The target is protein D2 isoform X1 from Bemisia tabaci.

Target sequence: MHVLSPWFTCSFGQLTPDEKQKFAKFNIYPGITMLPPLNLLKVSYHYKNVETGNYLQTYEITDAPVFLQWPREIGAYYILFLLGPDIPTQDRPLYKYGQHWVIANIAGNRVDDADVLVEYAGLTHHYLKGPHRMVFLVFKQNYNFTMEFDLPRLTKNLSGNERLNFSIQNFVDTYYLGRPVAANFFQVYTY

Starting nanobody sequence: DVQLVESGGGVVQPGGSLRLSCVASGYTFRISAMGWYRQAPGKEREKVAHILRNGFTLYADSAKGRFTISRDESKNTVYLQMNSLRPEDTAAYYCRAVDRFTGDAYWGQGTLVTVSS

Modelled complex:
């Protein structure tokens, strides 16, 4: 998997007022993160961009995004999450959070050079009929060198049950990750 | 489940030292990280230090250079050595352990540290 960013590397500023409003409307902050993200994460799937709560089709998210971009510091390392809070449904999220992608020790926005702790998975059978949020979070790691994260490694072919019940806030607290440097989100509807 | 018992709190003068201990019992094979939080009267609970399963340590800015976290794996015990104590270190200190499978936190009941002249 390869994410291309150097040719169009831009500093994204802080979230715009409209973006902040959408994060609040969908309860991304403070609902999912306890601290507000600094920047909008730029995310493109092969067929569609993520645009703060827009709907993507299941087939559009089968494979991982082809482009990810966020502001980075030279020498820093980052961890990226794709989480599903609305499992099995948005109104009864008994199994939040689902881990759809976890990539640690990212330098220079190159996903293929990082540690994949949880291999990407699109929508799983655990999502029942209705709307489901899918949330990207990127955190800066607290050191200018790679870290070992004690998170069970999950492959694409493992049962989805191990992906359930992930506690993002406890993880953030344990590894001193602080506020997200970037975030974005979209929705998928399961029929 | 996992139970945590803190000890070693007390009253010390500014500049003094204390060593806190936290003993884990029960299903300790589940523990991936242990650490210390503190809460001063009227303030929110804040991180102090953590030690990860591989031995790596993390410190809050307020603790760097003065506090040292360490672990005795054979005793399922984590220590916090607090040196050069200041009145602002006065707080209840809580041990925290993290479940390696769920990420959930377990908490002790706390041990009181008072730094006063």
């Amino acid at each position: 998997m390869h994410v291309l960013s150097p040719w169009f590397t831009c500093s994204f500023g802080q979230l715009t007022p409209d973006e902040k409003q959408k994060f609040a409307k969908f309860n991304i902050y403070p609902g999912i993160t306890m601290l507000p993200p600094l920047n909008l994460l730029k995310v493109s799937y092969h067929y569609k961009n993520v645009e703060t709560g827009n709907y993507l089709q299941t087939y559009e998210i089968t494979d991982a995004p082809v482009f990810l971009q966020w502001p980075r510091e030279i020498g820093a390392y980052y961890i990226l999450f794709l989480l599903g809070p609305d499992i099995p449904t948005q109104d009864r999220p008994l199994y939040k959070y689902g881990q759809h992608w976890v990539i640690a020790n990212i330098a220079g926005n190159r996903v293929d050079d990082a540690d994949v702790l949880v291999e990407y998975a699109g929508l799983t059978h655990h999502y029942l009929k209705g709307p489901h949020r899918m949330v990207f979070l990127v955190f800066k790691q607290n050191y200018n060198f790679t870290m070992e994260f004690d998170l069970p490694r999950l492959t694409k072919n493992l049962s989805g049950n191990e992906r359930l019940n992930f506690s993002i806030q406890n993880f953030v607290d344990t590894y001193y990750l602080g506020r997200p440097v970037a975030a974005n989100f979209f929705q998928v509807y399961t029929y | 489940d996992v139970q945590l018992v803190e000890s070693g709190g007390g009253v010390v003068q500014p500049g003094g030292s204390l060593r806190l201990s936290c003993v884990a019992s029960g299903y300790t094979f589940r523990i991936s990280a242990m650490g210390w939080y503190r809460q001063a009267p009227g303030k929110e609970r804040e991180k102090v230090a953590h030690i990860l399963r591989n031995g790596f340590t993390l410190y809050a800015d307020s603790a760097k250079g003065r506090f040292t976290i360490s672990r005795d794996e054979s005793k399922n015990t984590v220590y916090l050595q607090m040196n050069s104590l200041r009145p602002e270190d006065t707080a209840a200190y809580y041990c925290r352990a993290v479940d390696r499978f769920t990420g959930d936190a377990y908490w002790g009941q706390g041990t009181l540290v008072t730094v006063s002249s």

Nothing here is measured experimentally; all structures and binding effects are computational predictions.

The first mutant changes T to A at position 57, Y to V at 59, R to K at 96 and V to T at 98. In the starting binder, the T57 backbone hydrogen-bonds to target Y143, Y59 grazes target Y176, R96 hydrogen-bonds to target N170 and T174, and V98 rests against T174. The variant is dropped, as it is predicted to bind far worse. It cannot be placed reliably on the target. Lysine may fail to reproduce arginine's hydrogen bonds, but the four mutations cannot be separated.

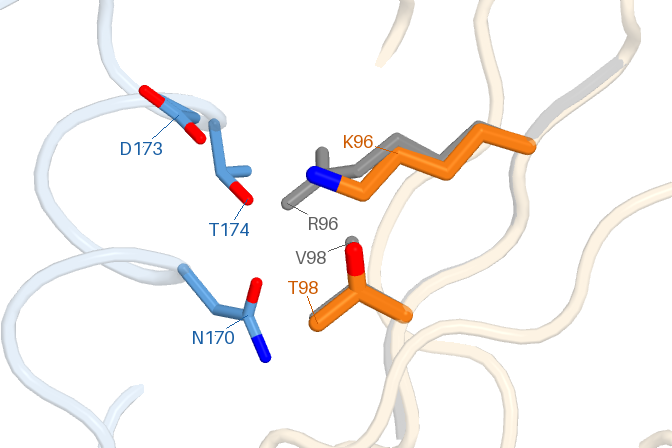
R to K at position 96 and V to T at 98 are overlaid on the earlier pose, with old side chains gray, new ones orange and target N170, D173 and T174 blue. Each close-up shows one of several predicted models, with close polar atoms joined by dashes; some don't hold up in repeat predictions, and the text doesn't count them.

The next mutant changes A to V at position 105 in CDR3, where alanine only brushes target N170. It shows essentially unchanged predicted binding, and the starting design remains the incumbent. Valine packs against N170, but binder R53 stops packing against target D150, possibly offsetting the gain.

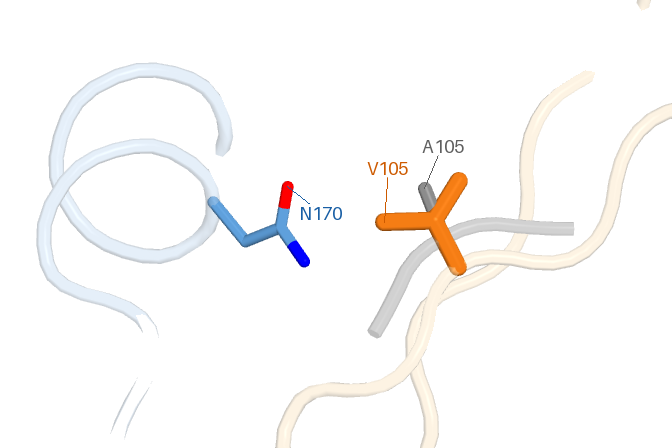
A to V at position 105 is shown beside target N170.

Four adjacent CDR3 mutations follow: R to V at position 100, F to T at 101, T to F at 102 and G to Q at 103. Originally, R100 grazes target D150 and P152, F101 has no stable partner, T102 grazes target N165 and S167, and the G103 backbone hydrogen-bonds to target N170. Introduced into this binder, the set is a large improvement for predicted binding, and all four mutations are carried forward.

Binder F102 now lies against target loop residues D150, L151 and F166 and helix residues F171, T174 and Y175, and forms a backbone-to-backbone hydrogen bond with S167. Binder Q103 bonds to the target L164 backbone and packs against N165, while binder V100 and T101 make only light contact. Elsewhere, binder S32 gains a hydrogen bond to target D150, V98 gains packing with target N170, and R53 loses its packing with D150. Filling a largely hydrophobic pocket with a phenyl ring probably helps, although this mutant does not isolate that effect.

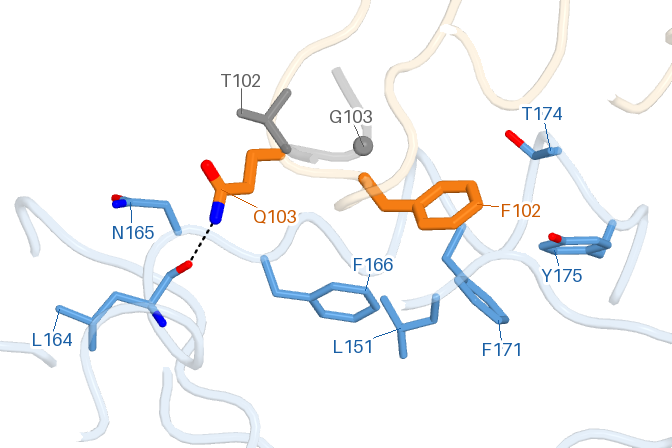
T to F at position 102 and G to Q at 103 are shown with target L151, L164, N165, F166, F171 and Y175.

A single mutation, F to W at position 102, enlarges the ring in the pocket around target L151, F166 and F171. In the model, this variant looks like a far worse binder than the incumbent. No dependable pose emerges. The indole is probably too large or poorly shaped for the pocket, so aromatic character alone seems insufficient.

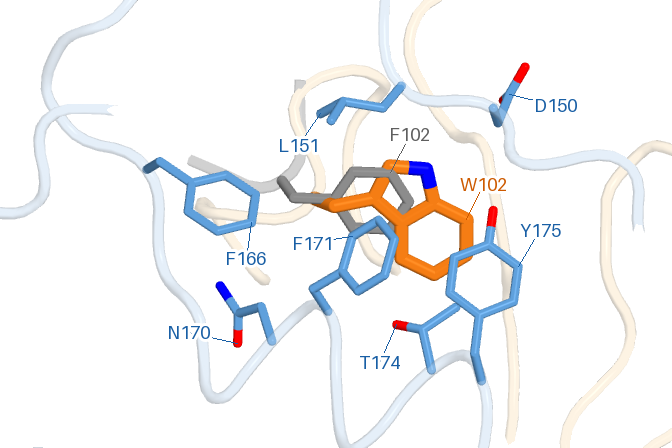
F to W at position 102 is overlaid on the earlier pose among target L151, F166, F171 and Y175.

Another mutant combines F to I at position 56, V to Y at 100, F to T at 102 and Q to N at 103. In CDR2, F56 lies against target Y143, F145 and M147. In CDR3, V100 skims target D150 to P152, F102 fills the pocket, and Q103 reaches target L164 and N165. With these mutations, the binder's predicted hold loosens sharply. The new contacts are uncertain, but removing two well-packed rings is a plausible cause.

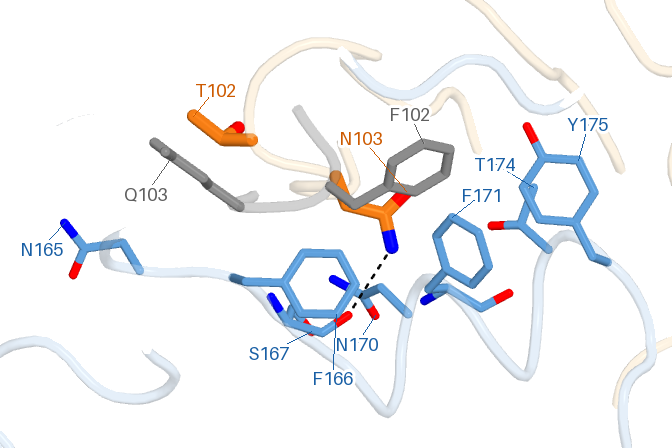
F to T at position 102 and Q to N at 103 are shown near target N165, F166, S167 and F171.

The next combination is R to K at position 53, F to L at 56, V to G at 98 and A to V at 105. Binder R53 forms a salt bridge with target D150, F56 covers the target's Y143 patch, V98 meets target N170 and T174, and A105 brushes N170. This variant is discarded, with much weaker binding expected. It has no reliable pose despite retaining F102, which suggests that the pocket needs support from surrounding contacts. Glycine, for example, leaves no side chain to pack against the helix.

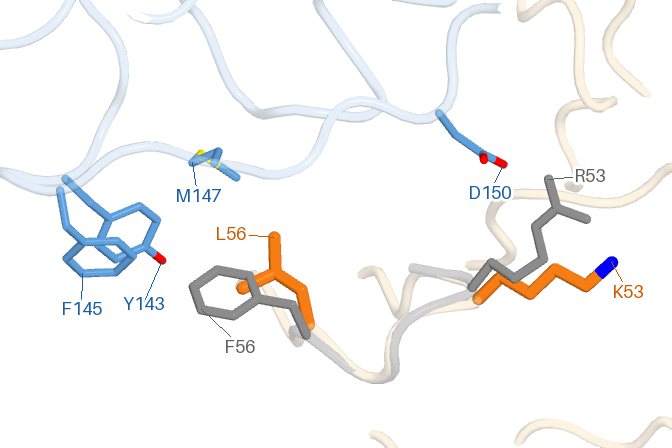
F to L at position 56 and R to K at 53 are overlaid on the earlier pose near target Y143, F145, M147 and D150.

A further mutant carries F to L at position 56, V to Y at 100, T to E at 101 and F to T at 102. The two phenylalanines occupy the target's Y143 patch and pocket, while binder V100 and T101 lightly touch target L151 and P152. The variant shows greatly reduced computed binding. Its pose shifts: binder L56 meets target Y175, Y100 grazes target D173 and Y176, and E101 and T102 have no lasting contact. Binder S32 and Q103 also lose their hydrogen bonds. The two rings may be what holds the binder in register.

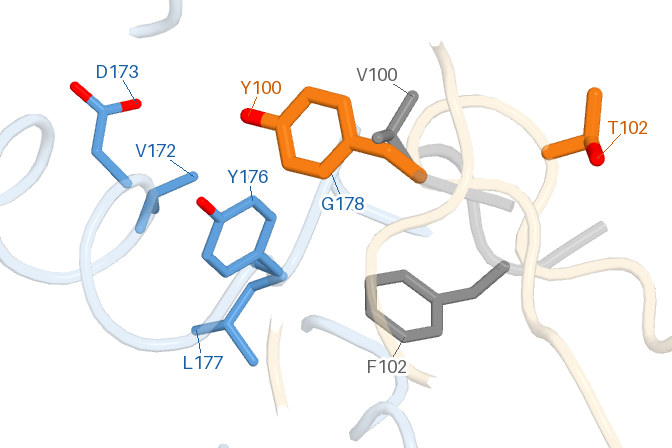
F to T at position 102 and V to Y at 100 are shown with the old binder overlaid on the new pose, near target V172, D173 and Y176.

Next come N to S at position 54, Y to F at 59, D to N at 104 and A to L at 105. Binder N54 hydrogen-bonds to target E148, whereas Y59 only skims target Y176, and D104 and A105 skim target N170. Together these mutations are about neutral for predicted binding and are not retained. S54 loses the hydrogen bond, L105 and F102 gain packing with N170, and binder R96 gains a salt bridge with target D173. The binder also loses the R53 salt bridge, the R96 bond to the N170 backbone and V98 packing with N170. Gains and losses may simply cancel.

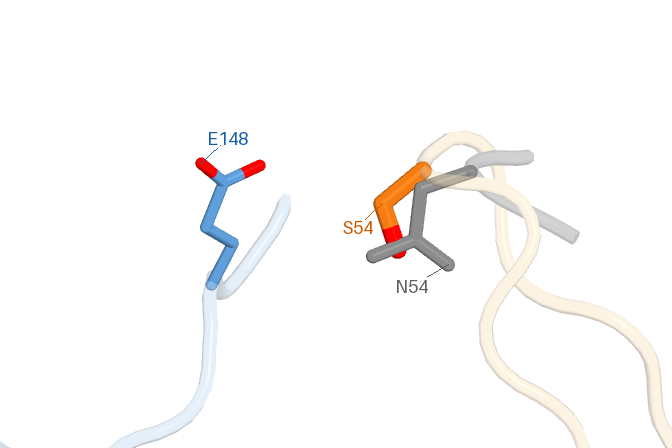
N to S at position 54 is shown beside target E148.

The following mutant has R to K at position 53, F to W at 56, T to G at 57 and F to L at 102. Beforehand, R53 pairs with target D150, F56 packs around target Y143, T57 grazes Y143, and F102 sits in the pocket. The variant looks like a much poorer binder than the incumbent in the predictions. Its placement is unresolved. Leucine is hydrophobic but may not replace a flat ring, and the CDR2 mutations could contribute as well.

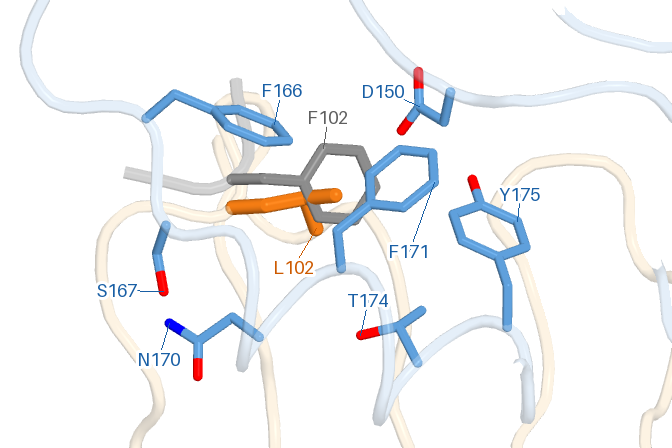
F to L at position 102 is shown among target D150, F166, F171 and Y175.

Another set changes F to A at position 56, L to Q at 58, T to Y at 101 and F to T at 102. Binder F56 and L58 share target Y143, with L58 also against target Y175 and Y176, while T101 borders the pocket that F102 fills. With this set, the modelled hold on the target becomes far looser. No trustworthy pose is found, probably because three hydrophobic contact residues become small or polar at once.

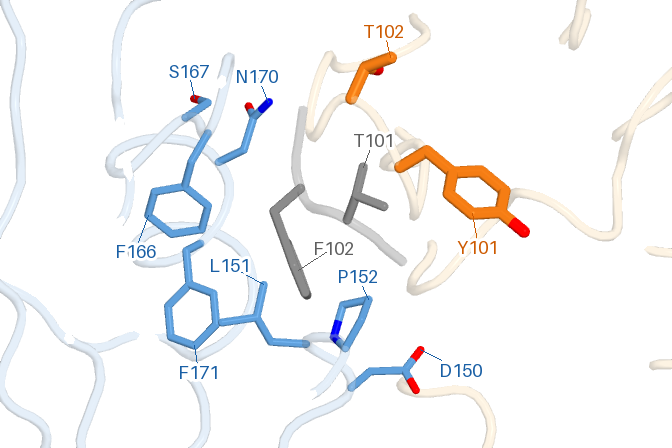
F to T at position 102 and T to Y at 101 are overlaid on the earlier pose near target L151, P152, F166 and F171.

The next mutant brings L to F at position 52, R to K at 96, F to V at 102 and Q to E at 103. In the incumbent, L52 rests on target Y175, R96 bonds to target N170 and T174, F102 occupies the pocket, and Q103 bonds to the target L164 backbone. The variant is set aside, since it is computed to bind far worse. Its contacts cannot be assigned. Valine may underfill the pocket, and glutamate lacks glutamine's hydrogen-bond donor, but neither effect is isolated.

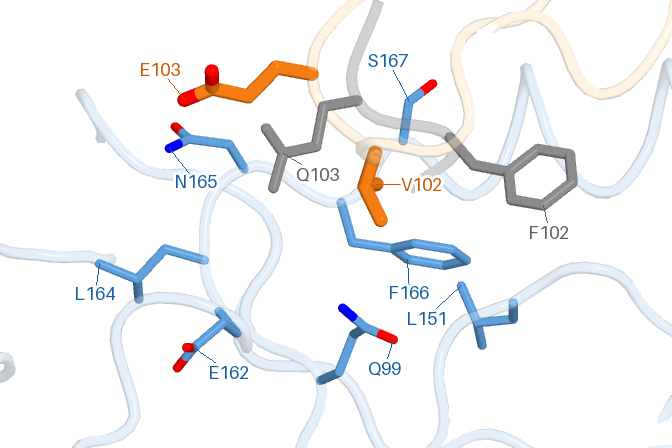
F to V at position 102 and Q to E at 103 are overlaid on the earlier pose near target L151, L164, N165 and F166.

In CDR1, S to A at position 32 replaces a serine that both packs against and hydrogen-bonds to target D150. The variant shows improved predicted binding and becomes the incumbent. Alanine keeps the packing without the hydrogen bond, and binder R53 regains packing with D150 alongside its salt bridge. Removing the hydroxyl may let that charged pair settle together more closely.

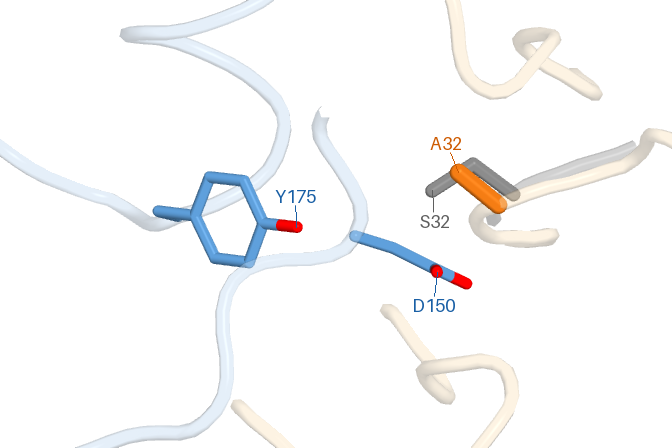
S to A at position 32 is shown with target D150 and Y175.

On this background, a mutant adds I to V at position 31, H to Y at 50, D to Q at 104 and A to V at 105. Binder H50 packs against and hydrogen-bonds to target Y176, I31 has no stable contact, and D104 and A105 brush target N170. The combination is a major setback for predicted binding. The model settles on no clear pose. Crowding of Y176 by the larger tyrosine is a reasonable but unproven explanation.

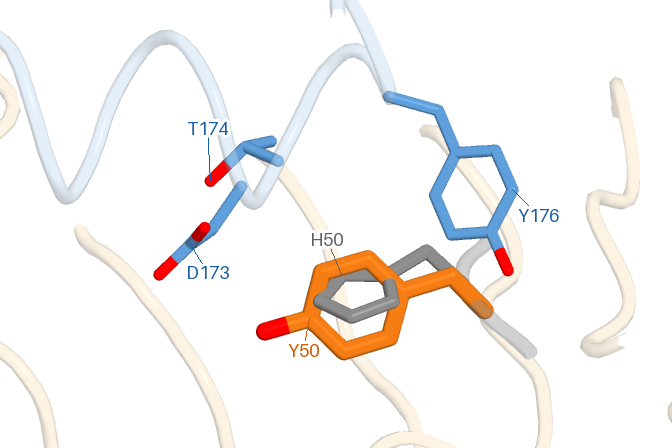
H to Y at position 50 is shown with target D173, T174 and Y176.

Another mutant changes L to I at position 52, R to E at 53, R to W at 96 and T to I at 101. Binder L52 contacts target Y175, R53 pairs with target D150, R96 bonds to target N170 and T174, and T101 skims target L151 and F166. As modelled, it looks like a far weaker binder than the incumbent. Its pose is uncertain, but glutamate could repel D150, and tryptophan is unlikely to preserve arginine's bonds to the helix.

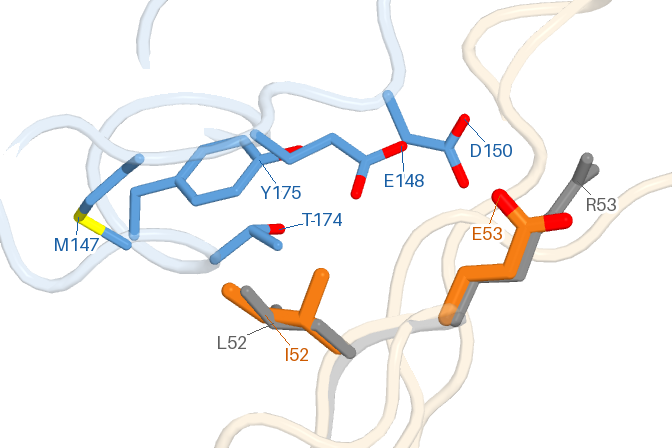
L to I at position 52 and R to E at 53 are overlaid on the earlier pose near target E148, D150 and Y175.

A lone mutation, N to H at position 54, replaces the CDR2 amide that hydrogen-bonds to target E148. With it, the binder's predicted hold loosens greatly, and no reliable pose remains. Serine gave up the same bond within a neutral combination, so histidine's bulk or shape is a likelier cause than loss of the bond alone.

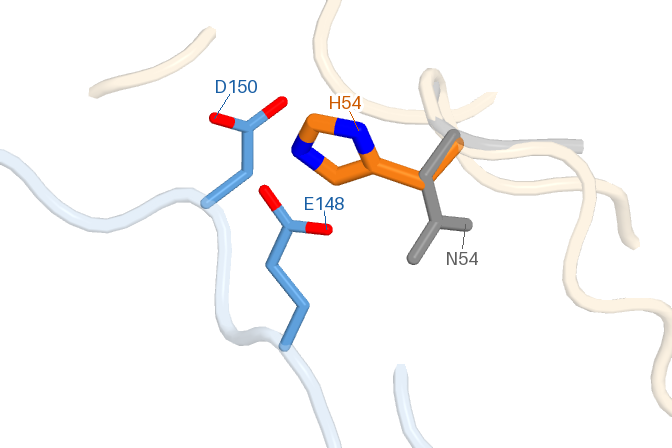
N to H at position 54 is overlaid on the earlier pose beside target E148 and D150.

The best design overall carries A32, V100, T101, F102 and Q103. It is predicted to bind far better than the starting nanobody, and its interface is modelled with confidence.

Final sequence: DVQLVESGGGVVQPGGSLRLSCVASGYTFRIAAMGWYRQAPGKEREKVAHILRNGFTLYADSAKGRFTISRDESKNTVYLQMNSLRPEDTAAYYCRAVDVTFQDAYWGQGTLVTVSS

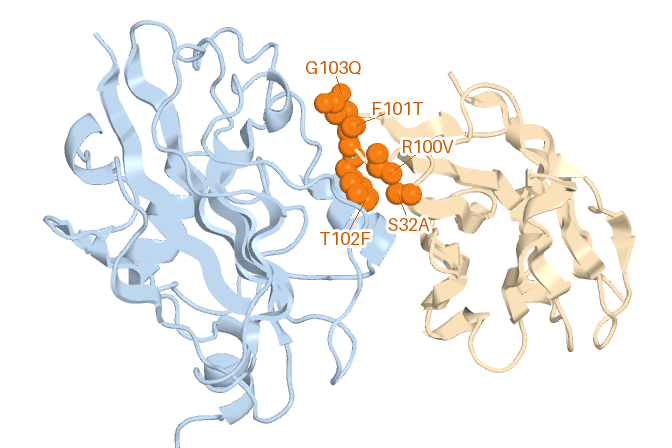
The final complex is shown with the target pale blue, the binder pale orange and the mutated side chains as orange spheres.

For this target, the predictions favor phenylalanine at binder position 102, in the pocket lined by target L151, F166, F171 and Y175. Tryptophan there is strongly disfavored on its own, and leucine, valine and threonine all fare poorly in combinations. The favored interface also places hydrophobic binder residues F56, L58 and L52 across target Y143, F145, M147, Y175 and Y176, with binder V98 against target T174 and V100 against target P152.

Polar contacts surround this packing. Binder R53 and framework K47 supply positive charges for target D150 and D173, while R96, H50 and Q103 hydrogen-bond to the target's helix, Y176 and L164 backbone, respectively. These roles rest on modelled contacts and combined mutations. Single mutations show a preference for alanine over serine at position 32 and for asparagine over histidine at 54, and no benefit from valine at 105. The predictions argue against resizing the pocket ring and, less directly, against stripping hydrophobic side chains from CDR2 or placing a negative charge opposite target D150.